# Designing a minibinder against a sensory rhodopsin transducer

How does a small protein grip a surface that mixes exposed backbone, oily side chains and charges? This site on a sensory rhodopsin transducer from Thermaceae presents all three, along a strand edge and beside a short helix. A binder must replace the water around polar groups with suitable partners while fitting closely over the nonpolar ones.

Target sequence: MAETSTKSGAQTWFVPDGYLPARGPEGTYVGHDCVCLLNTTSQEARIWLDIYFEDQDPVEGLEVRLLPKRCLHLRMDKPEMLGGFEMPREVPYALRVRSSVPIVVQYSRLDVTQANMAFLSVMGFPQDEG

Starting binder, 83 residues: GRFDFKYDEYDGYNFLSGKVTSEADAPELEKALLDAVAKREGVPDPNSPDIYLAITIARRKDKDGNPYVNINVIYKKRKRRRR

Structure prediction before any mutation:
């Protein structure tokens, strides 16, 4: 069977500017960041998060299995979403996201430590597979 | 009981998790977690794609250097069918 031209996304993605901000002051919003994963395929996606730090060894191979045709907004401030791994706040990190099938990756951050708040959303950088 | 499970919930998600100290036991832990979620949600087939959204797995070492595997099943409480 010939490979289709309908491939959506990539199997490796990078987010070089990861940062889980401090919780911030009391209020409706809590500081956090999120890795958004989209599996448009008919197969379960086996996804691995490799977390790189400036001054400590990486944490590699945090596994996420995401059902076919689903999305998951992976809250980096929730250890349950990271298999129990607790992402440290206020520590710069970067991500490599690997997957068994093509996926789409987006990163977002809400920083509420200052009165004028800061929000960003950026697509991950996909690795060209060929 | 063969495993100790921890239950958590927030923002409409439900989490059932467990931990083992041997990689060889991780498949049995995962199966037991899925069976337990199916039982909690009244689903007869624990392999049903409707039972969970995602599974997260961390292969880590504790502060003494001892390896462990932690598995979390992420699911949403099943809703009754609309009339």
């Amino acid at each position: 069977m010939a490979e289709t031209s309908t491939k959506s996304g990539a199997q490796t993605w990078f987010v070089p500017d990861g940062y889980l901000p401090a919780r911030g002051p009391e209020g409706t919003y809590v500081g956090h960041d999120c890795v958004c994963l989209l599996n448009t395929t008919s197969q379960e996606a086996r996804i691995w998060l490799d977390i790189y730090f400036e001054d400590q060894d990486p944490v590699e191979g945090l596994e996420v299995r995401l059902l076919p045709k689903r999305c998951l907004h992976l809250r980096m401030d929730k250890p349950e979403m990271l298999g129990g791994f607790e992402m440290p706040r206020e520590v710069p990190y970067a991500l490599r996201v690997r997957s068994s099938v093509p996926i789409v990756v987006q990163y977002s951050r809400l920083d509420v430590t200052q009165a004028n708040m800061a929000f960003l959303s950026v697509m991950g950088f996909p690795q060209d597979e060929g | 009981g063969r495993f100790d499970f921890k239950y958590d919930e927030y923002d409409g998600y439900n989490f059932l998790s467990g931990k083992v100290t041997s990689e060889a036991d991780a498949p049995e832990l995962e199966k037991a977690l899925l069976d337990a979620v199916a039982k909690r949600e009244g689903v007869p087939d624990p392999n049903s794609p409707d039972i969970y959204l995602a599974i997260t797995i961390a292969r880590r070492k504790d502060k003494d250097g001892n390896p462990y595997v932690n598995i979390n099943v992420i699911y949403k409480k099943r809703k009754r069918r609309r009339r």

All structures and outcomes here are computed, and none has been checked by experiment. Each step applies several swaps to the reference, the best design so far. Swaps always name binder residues.

## 1. F15L/N47Q

What do a smaller hydrophobe and a longer amide do?

Prediction: F15L/N47Q comes out ahead and becomes the reference. On binder strand 2, F15 lies against target E80 and M81, whereas leucine only grazes E80. Loop position 47 stays off the interface. Binder K6 gains a salt bridge to target E80, and binder Y13 reaches target L72, so the benefit may be indirect.

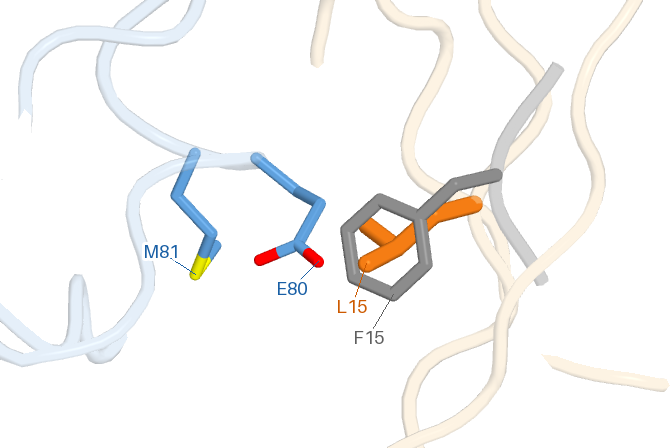
F15L near target E80 and M81, with the old side chain gray, the new one orange and target residues blue. Here and below, any dashes link polar atoms that lie close in one sampled model; the discussion ignores those that don't recur across predictions.

## 2. Y13M/R60Q/I74V

How do three lighter side chains fare?

Prediction: Y13M/R60Q/I74V ranks lower. Methionine still meets target L72 but lacks the hydroxyl that bonds to the H73 backbone. Glutamine only brushes target F85, where arginine rested, and position 74 moves from target L72 to M81. Either of the first two losses could matter.

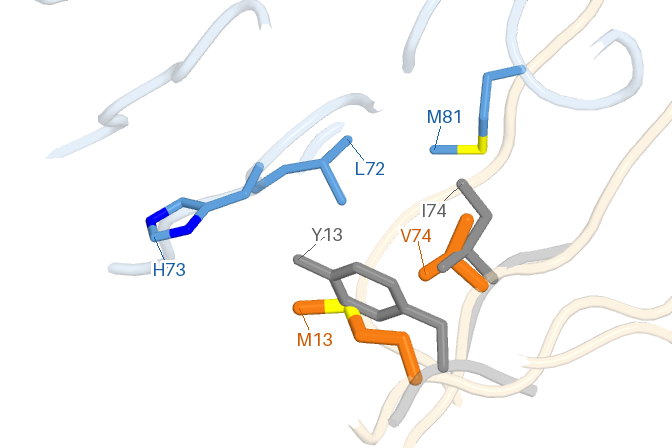
Y13M and I74V with target L72, H73 and M81.

## 3. Y13F/D50E/I57E

Does an acid suit the paired strand?

Prediction: Y13F/D50E/I57E falls far behind. On binder strand 3, E57 keeps its backbone bond to target E63 and gains a salt bridge to R65, but puts negative charge beside E63, where isoleucine packed. Repulsion may outweigh the new bridge. Binder F13 and E50 also lose touch with the target.

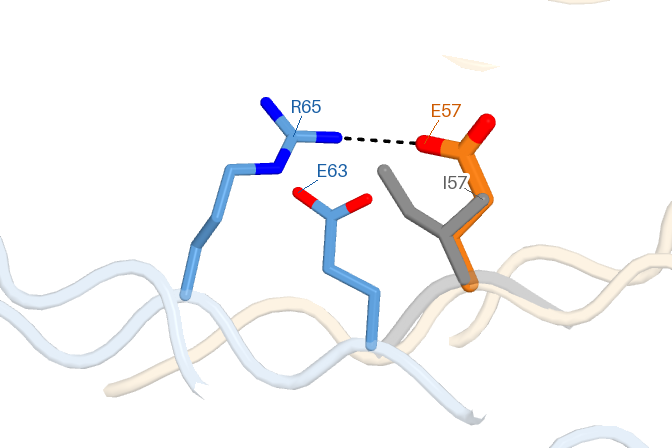
I57E beside target E63 and R65.

## 4. E30F/A54P/N70H

What happens with rings at these three positions?

Prediction: E30F/A54P/N70H is far inferior by the score, and the complex cannot be placed reliably. In the reference, binder E30, on helix 1, pairs with target R65, while binder A54 and N70 touch target L66 and G83. Proline lacks a backbone NH and could distort strand 3, though its effect is not isolated.

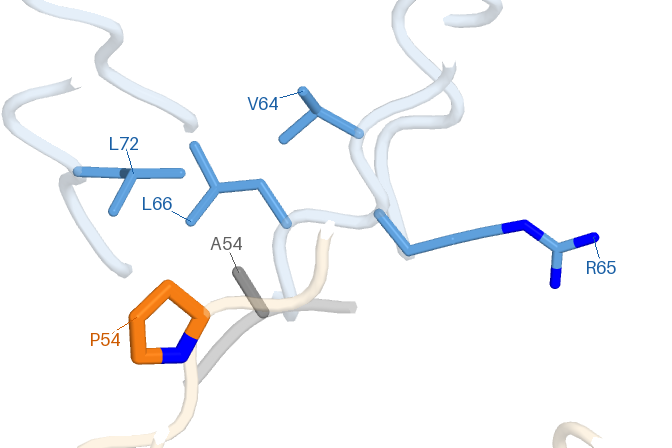
A54P with target V64, R65, L66 and L72.

## 5. Y13L/E30A/A54N

Can position 54 take an amide?

Prediction: Y13L/E30A/A54N ranks much lower, again with an uncertain binding arrangement. The swaps remove the hydroxyl and acid that engaged target H73 and R65. Asparagine also brings a polar group toward target L66, which could be costly to bury.

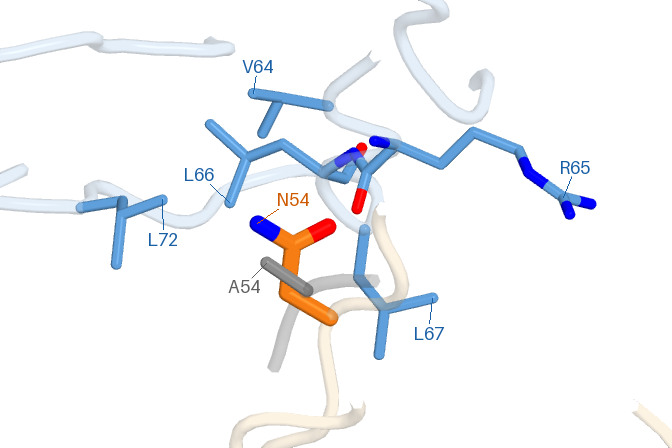
A54N laid onto the earlier design's pose, with target V64, R65, L66, L67 and L72.

## 6. K6N/A54F/N70Y

How do aromatics fare on strands 3 and 4?

Prediction: K6N/A54F/N70Y is predicted to weaken binding greatly. F54 meets target L72 instead of L66, and Y70 covers target G83 and G84. Position 6 loses its salt bridge to target E80, and binder Y13 loses its contacts. The rings may displace their neighbours.

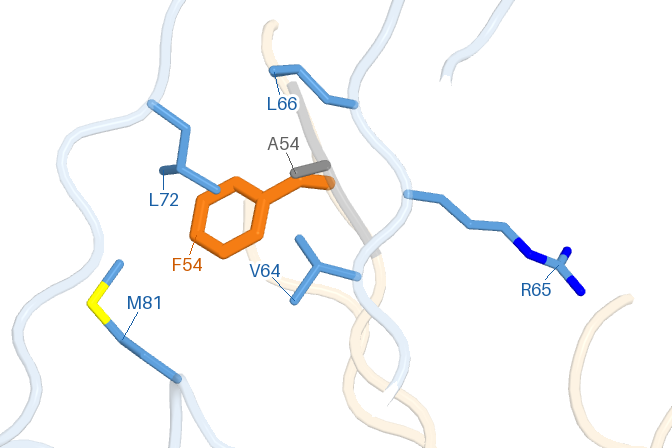
A54F among target V64, R65, L66, L72 and M81.

## 7. L53F/I55Y/R60V

What follows from reshaping strand 3?

Prediction: L53F/I55Y/R60V lands far behind, without a trustworthy model of the complex. In the reference, binder L53 and I55 form backbone bonds with target L67 and R65, and binder R60 leans on target F85. Two bulky rings may hinder the strand pairing.

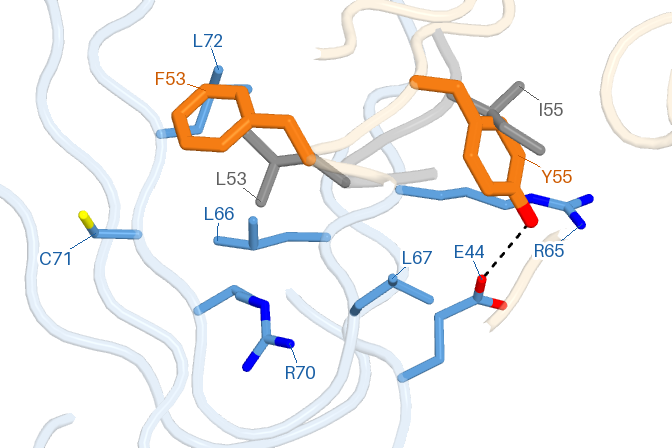
L53F and I55Y with target E44, R65, L66, L67, R70, C71 and L72.

## 8. E30M/R60M/N70K

What do long, flexible replacements offer?

Prediction: E30M/R60M/N70K scores as far inferior. M30 gives up the salt bridge to target R65, while M60 and K70 retain contact with target F85 and G83. Lysine gains no acidic partner there, a possible cost, but the contacts leave the size of the drop unexplained.

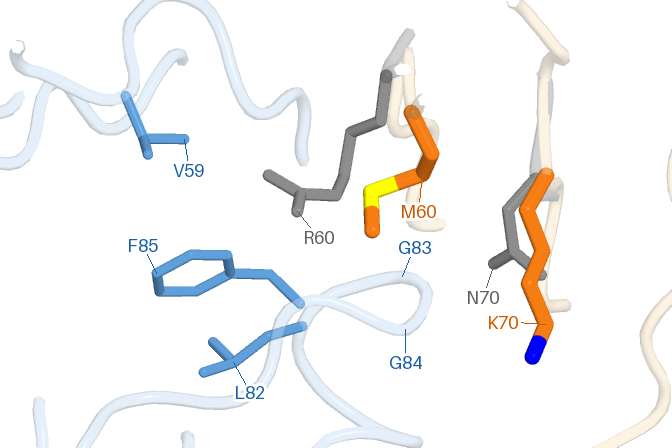
R60M and N70K near target V59, L82, G83, G84 and F85.

## 9. K6S/L15F/I74M

What happens with more hydrophobic surface facing the target helix?

Prediction: K6S/L15F/I74M ranks far below the reference. F15 and M74 both reach target M81, but serine loses the salt bridge to target E80, and binder Y13 leaves target L72 and H73. The added packing apparently cannot offset these shifts.

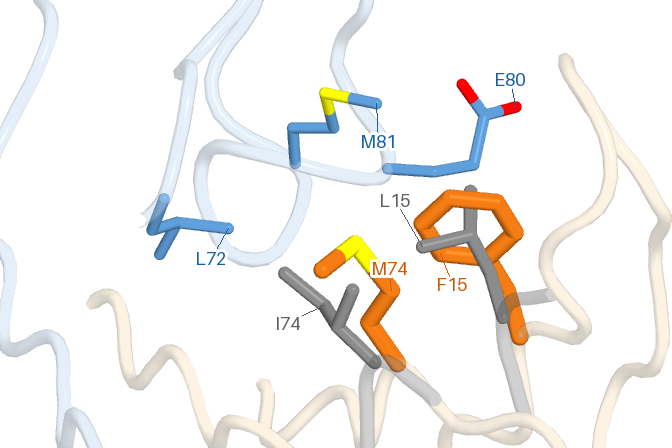
I74M and L15F with target L72, E80 and M81.

## 10. Y52F/R60L/N72V

Can nonpolar side chains replace three polar ones?

Prediction: Y52F/R60L/N72V is predicted to strengthen binding and is carried forward. F52 stays against target L67 but gives up a hydrogen bond to E44. L60 covers target G84 as well as F85, and V72 trades a bond to the target E80 backbone for packing against E80 and G83.

Glycines leave backbone exposed, which compact hydrophobes may cover well, though no single swap can claim the gain. It comes despite binder K6 losing its salt bridge and Y13 its contacts with target L72 and H73.

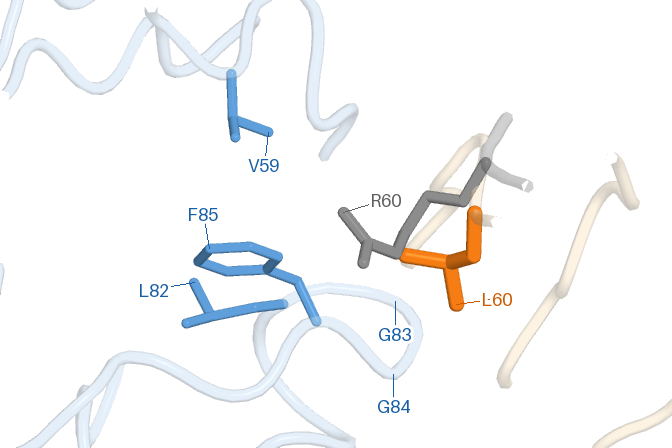
R60L with target V59, L82, G83, G84 and F85.

## 11. P27A/V37A/I57V

What does trimming inside and outside the interface do?

Prediction: P27A/V37A/I57V comes out far behind. Helix positions 27 and 37 do not engage the target, and V57 keeps isoleucine's contacts with target E63. Binder T56, however, loses target M81 and its bond to the E80 backbone. A subtle shift in the strand or fold may be responsible.

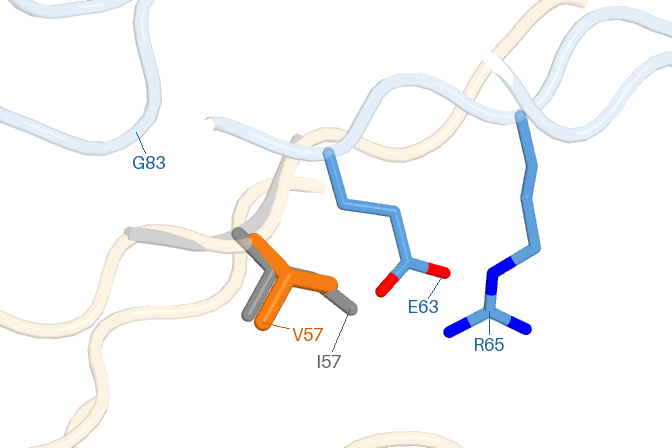
I57V near target E63, R65 and G83.

## 12. P49I/L53F/A54K

How does the start of strand 3 respond to larger residues?

Prediction: P49I/L53F/A54K is expected to weaken binding sharply. Isoleucine loses proline's contact with target L67, and F53 shifts from target L72 to L67, which binder F52 leaves. K54 puts a charge by nonpolar target L72. Every replacement for A54 has accompanied a large drop, suggesting limited room.

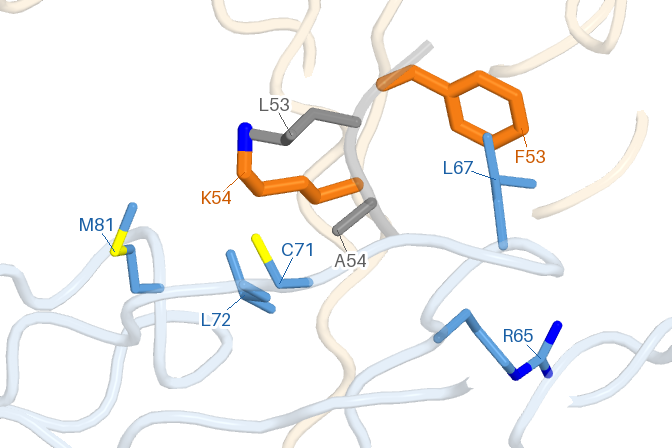
A54K and L53F with target R65, L67, C71, L72 and M81.

## 13. L15N/E30A/L53V

What if positions 15, 30 and 53 change together?

Prediction: L15N/E30A/L53V ranks about level, and the reference stays. N15 still touches target E80, V53 has only light contacts, and A30 loses the salt bridge to target R65, against which binder I55 now settles. That bridge seems dispensable here, which cautions against blaming position 30 for earlier drops.

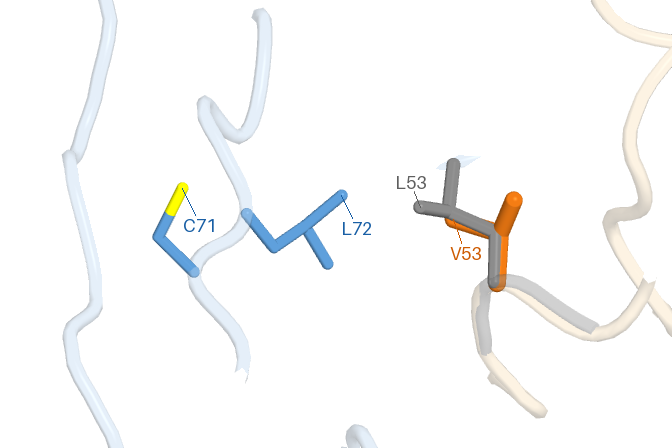
L53V beside target C71 and L72.

## 14. F52L/I55V/I57V

How do smaller hydrophobes fare along the strand edge?

Prediction: F52L/I55V/I57V ranks much lower. L52 still meets target L67, and both valines keep their backbone bonds, to target R65 and E63. As in step 11, which shares I57V, binder P49 and T56 lose contacts, hinting that isoleucine helps seat the strand.

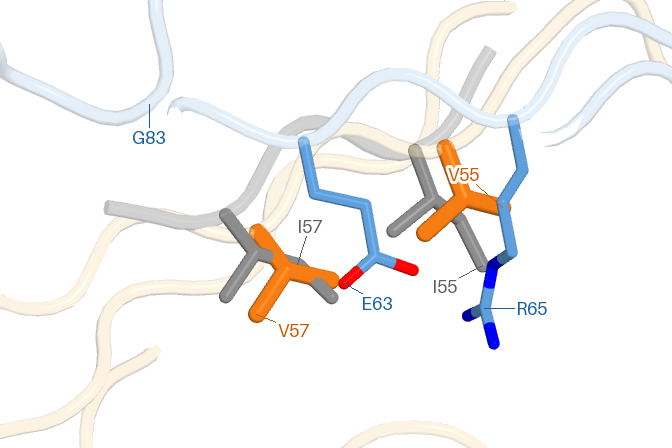
I57V and I55V with target E63, R65 and G83.

## 15. Y10L/P49Y/A58L

What does redistributing bulk across the interface do?

Prediction: Y10L/P49Y/A58L trails by a wide margin. L10 trades target R75 for M81, and Y49 leaves target L67. L58 extends beyond target G83 to L62 and F85, while binder L60 loses F85, so the larger side chain may crowd out its neighbour.

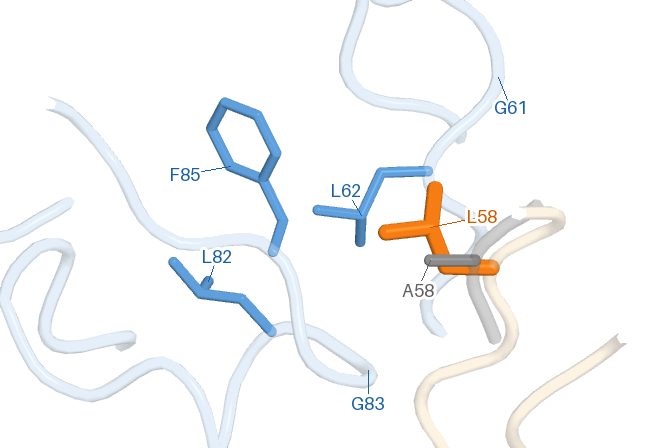
A58L among target G61, L62, L82, G83 and F85.

## 16. Y10F/L15F/K61R

How do two phenylalanines and an arginine fare?

Prediction: Y10F/L15F/K61R is superior by the score and becomes the reference. F10 keeps tyrosine's contacts with target R75 and K78, while R61 stays off the interface. F15 spans target K78, E80 and M81, where leucine met only E80, and binder D8 gains a salt bridge to target K78.

Rings can lie along the hydrocarbon stems of charged residues, which may help here. Steps 1 and 9 suggest that the value of F15 depends on its surroundings.

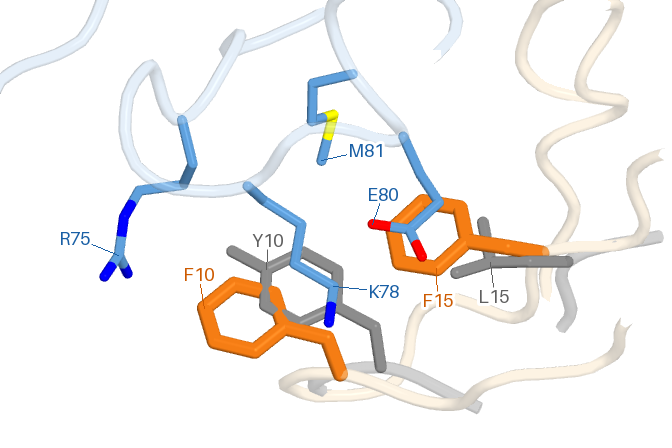
Y10F and L15F with target R75, K78, E80 and M81.

## 17. D8P/F15M/F52W

What do proline, methionine and tryptophan bring?

Prediction: D8P/F15M/F52W comes out well behind. Proline removes an acid near target E80 but also the salt bridge to K78, and M15 no longer reaches K78 either. W52 holds target L67 while binder P49 loses it. Releasing that lysine may contribute to the drop.

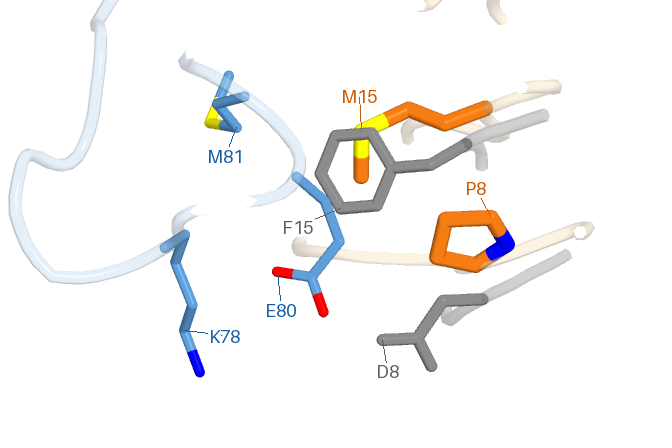
F15M and D8P near target K78, E80 and M81.

## 18. F15V/I57V/V72A

What happens when three contact residues shrink?

Prediction: F15V/I57V/V72A is far inferior by the score. V15 loses target K78 and M81, V57 keeps only its backbone bond to target E63, and A72 just skims target E80. Binder D8's salt bridge also goes. The smaller side chains probably leave gaps.

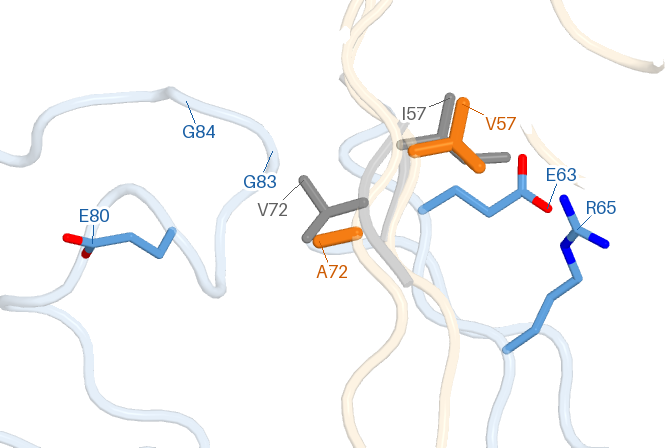
I57V and V72A with target E63, R65, E80, G83 and G84.

## What does this target want from a binder?

The best design comes from step 16. It carries Y10F/N47Q/Y52F/R60L/K61R/N72V and ranks far above the start, with a confidently modelled interface.

Final binder: GRFDFKYDEFDGYNFLSGKVTSEADAPELEKALLDAVAKREGVPDPQSPDIFLAITIARLRDKDGNPYVNIVVIYKKRKRRRR

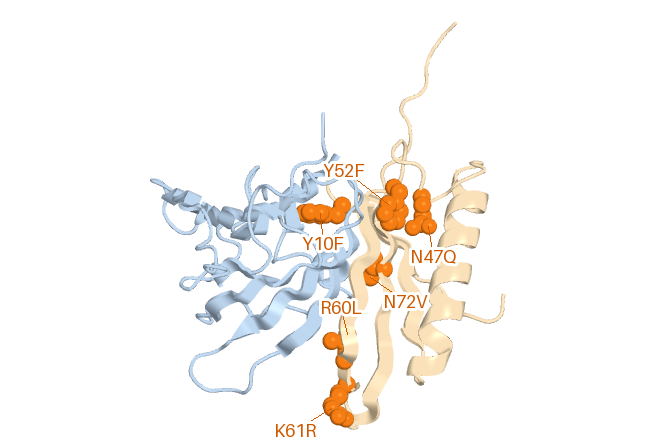
The final complex, with the target pale blue, the binder pale orange and side chains that differ from the start as orange spheres.

The predictions favor a paired strand surrounded by fitted nonpolar contacts. Binder I55 and I57 bond through their backbones to target R65 and E63, while binder T56 and N70 bond to backbone around target E80 and G83. Binder P49 and F52 cover target L67, and binder L60 and V72 cover the stretch from target E80 to F85. Aromatics at binder 10, 13 and 15 lie against target R75, K78 and M81, with binder D8 supplying an acid for K78. The salt bridge from binder E30 appears optional.

The predictions disfavor replacing alanine at binder 54 or 58, an aromatic at 53, bulkier residues at 70, and valine or glutamate at 57. Because swaps always come in groups, these remain inferred preferences.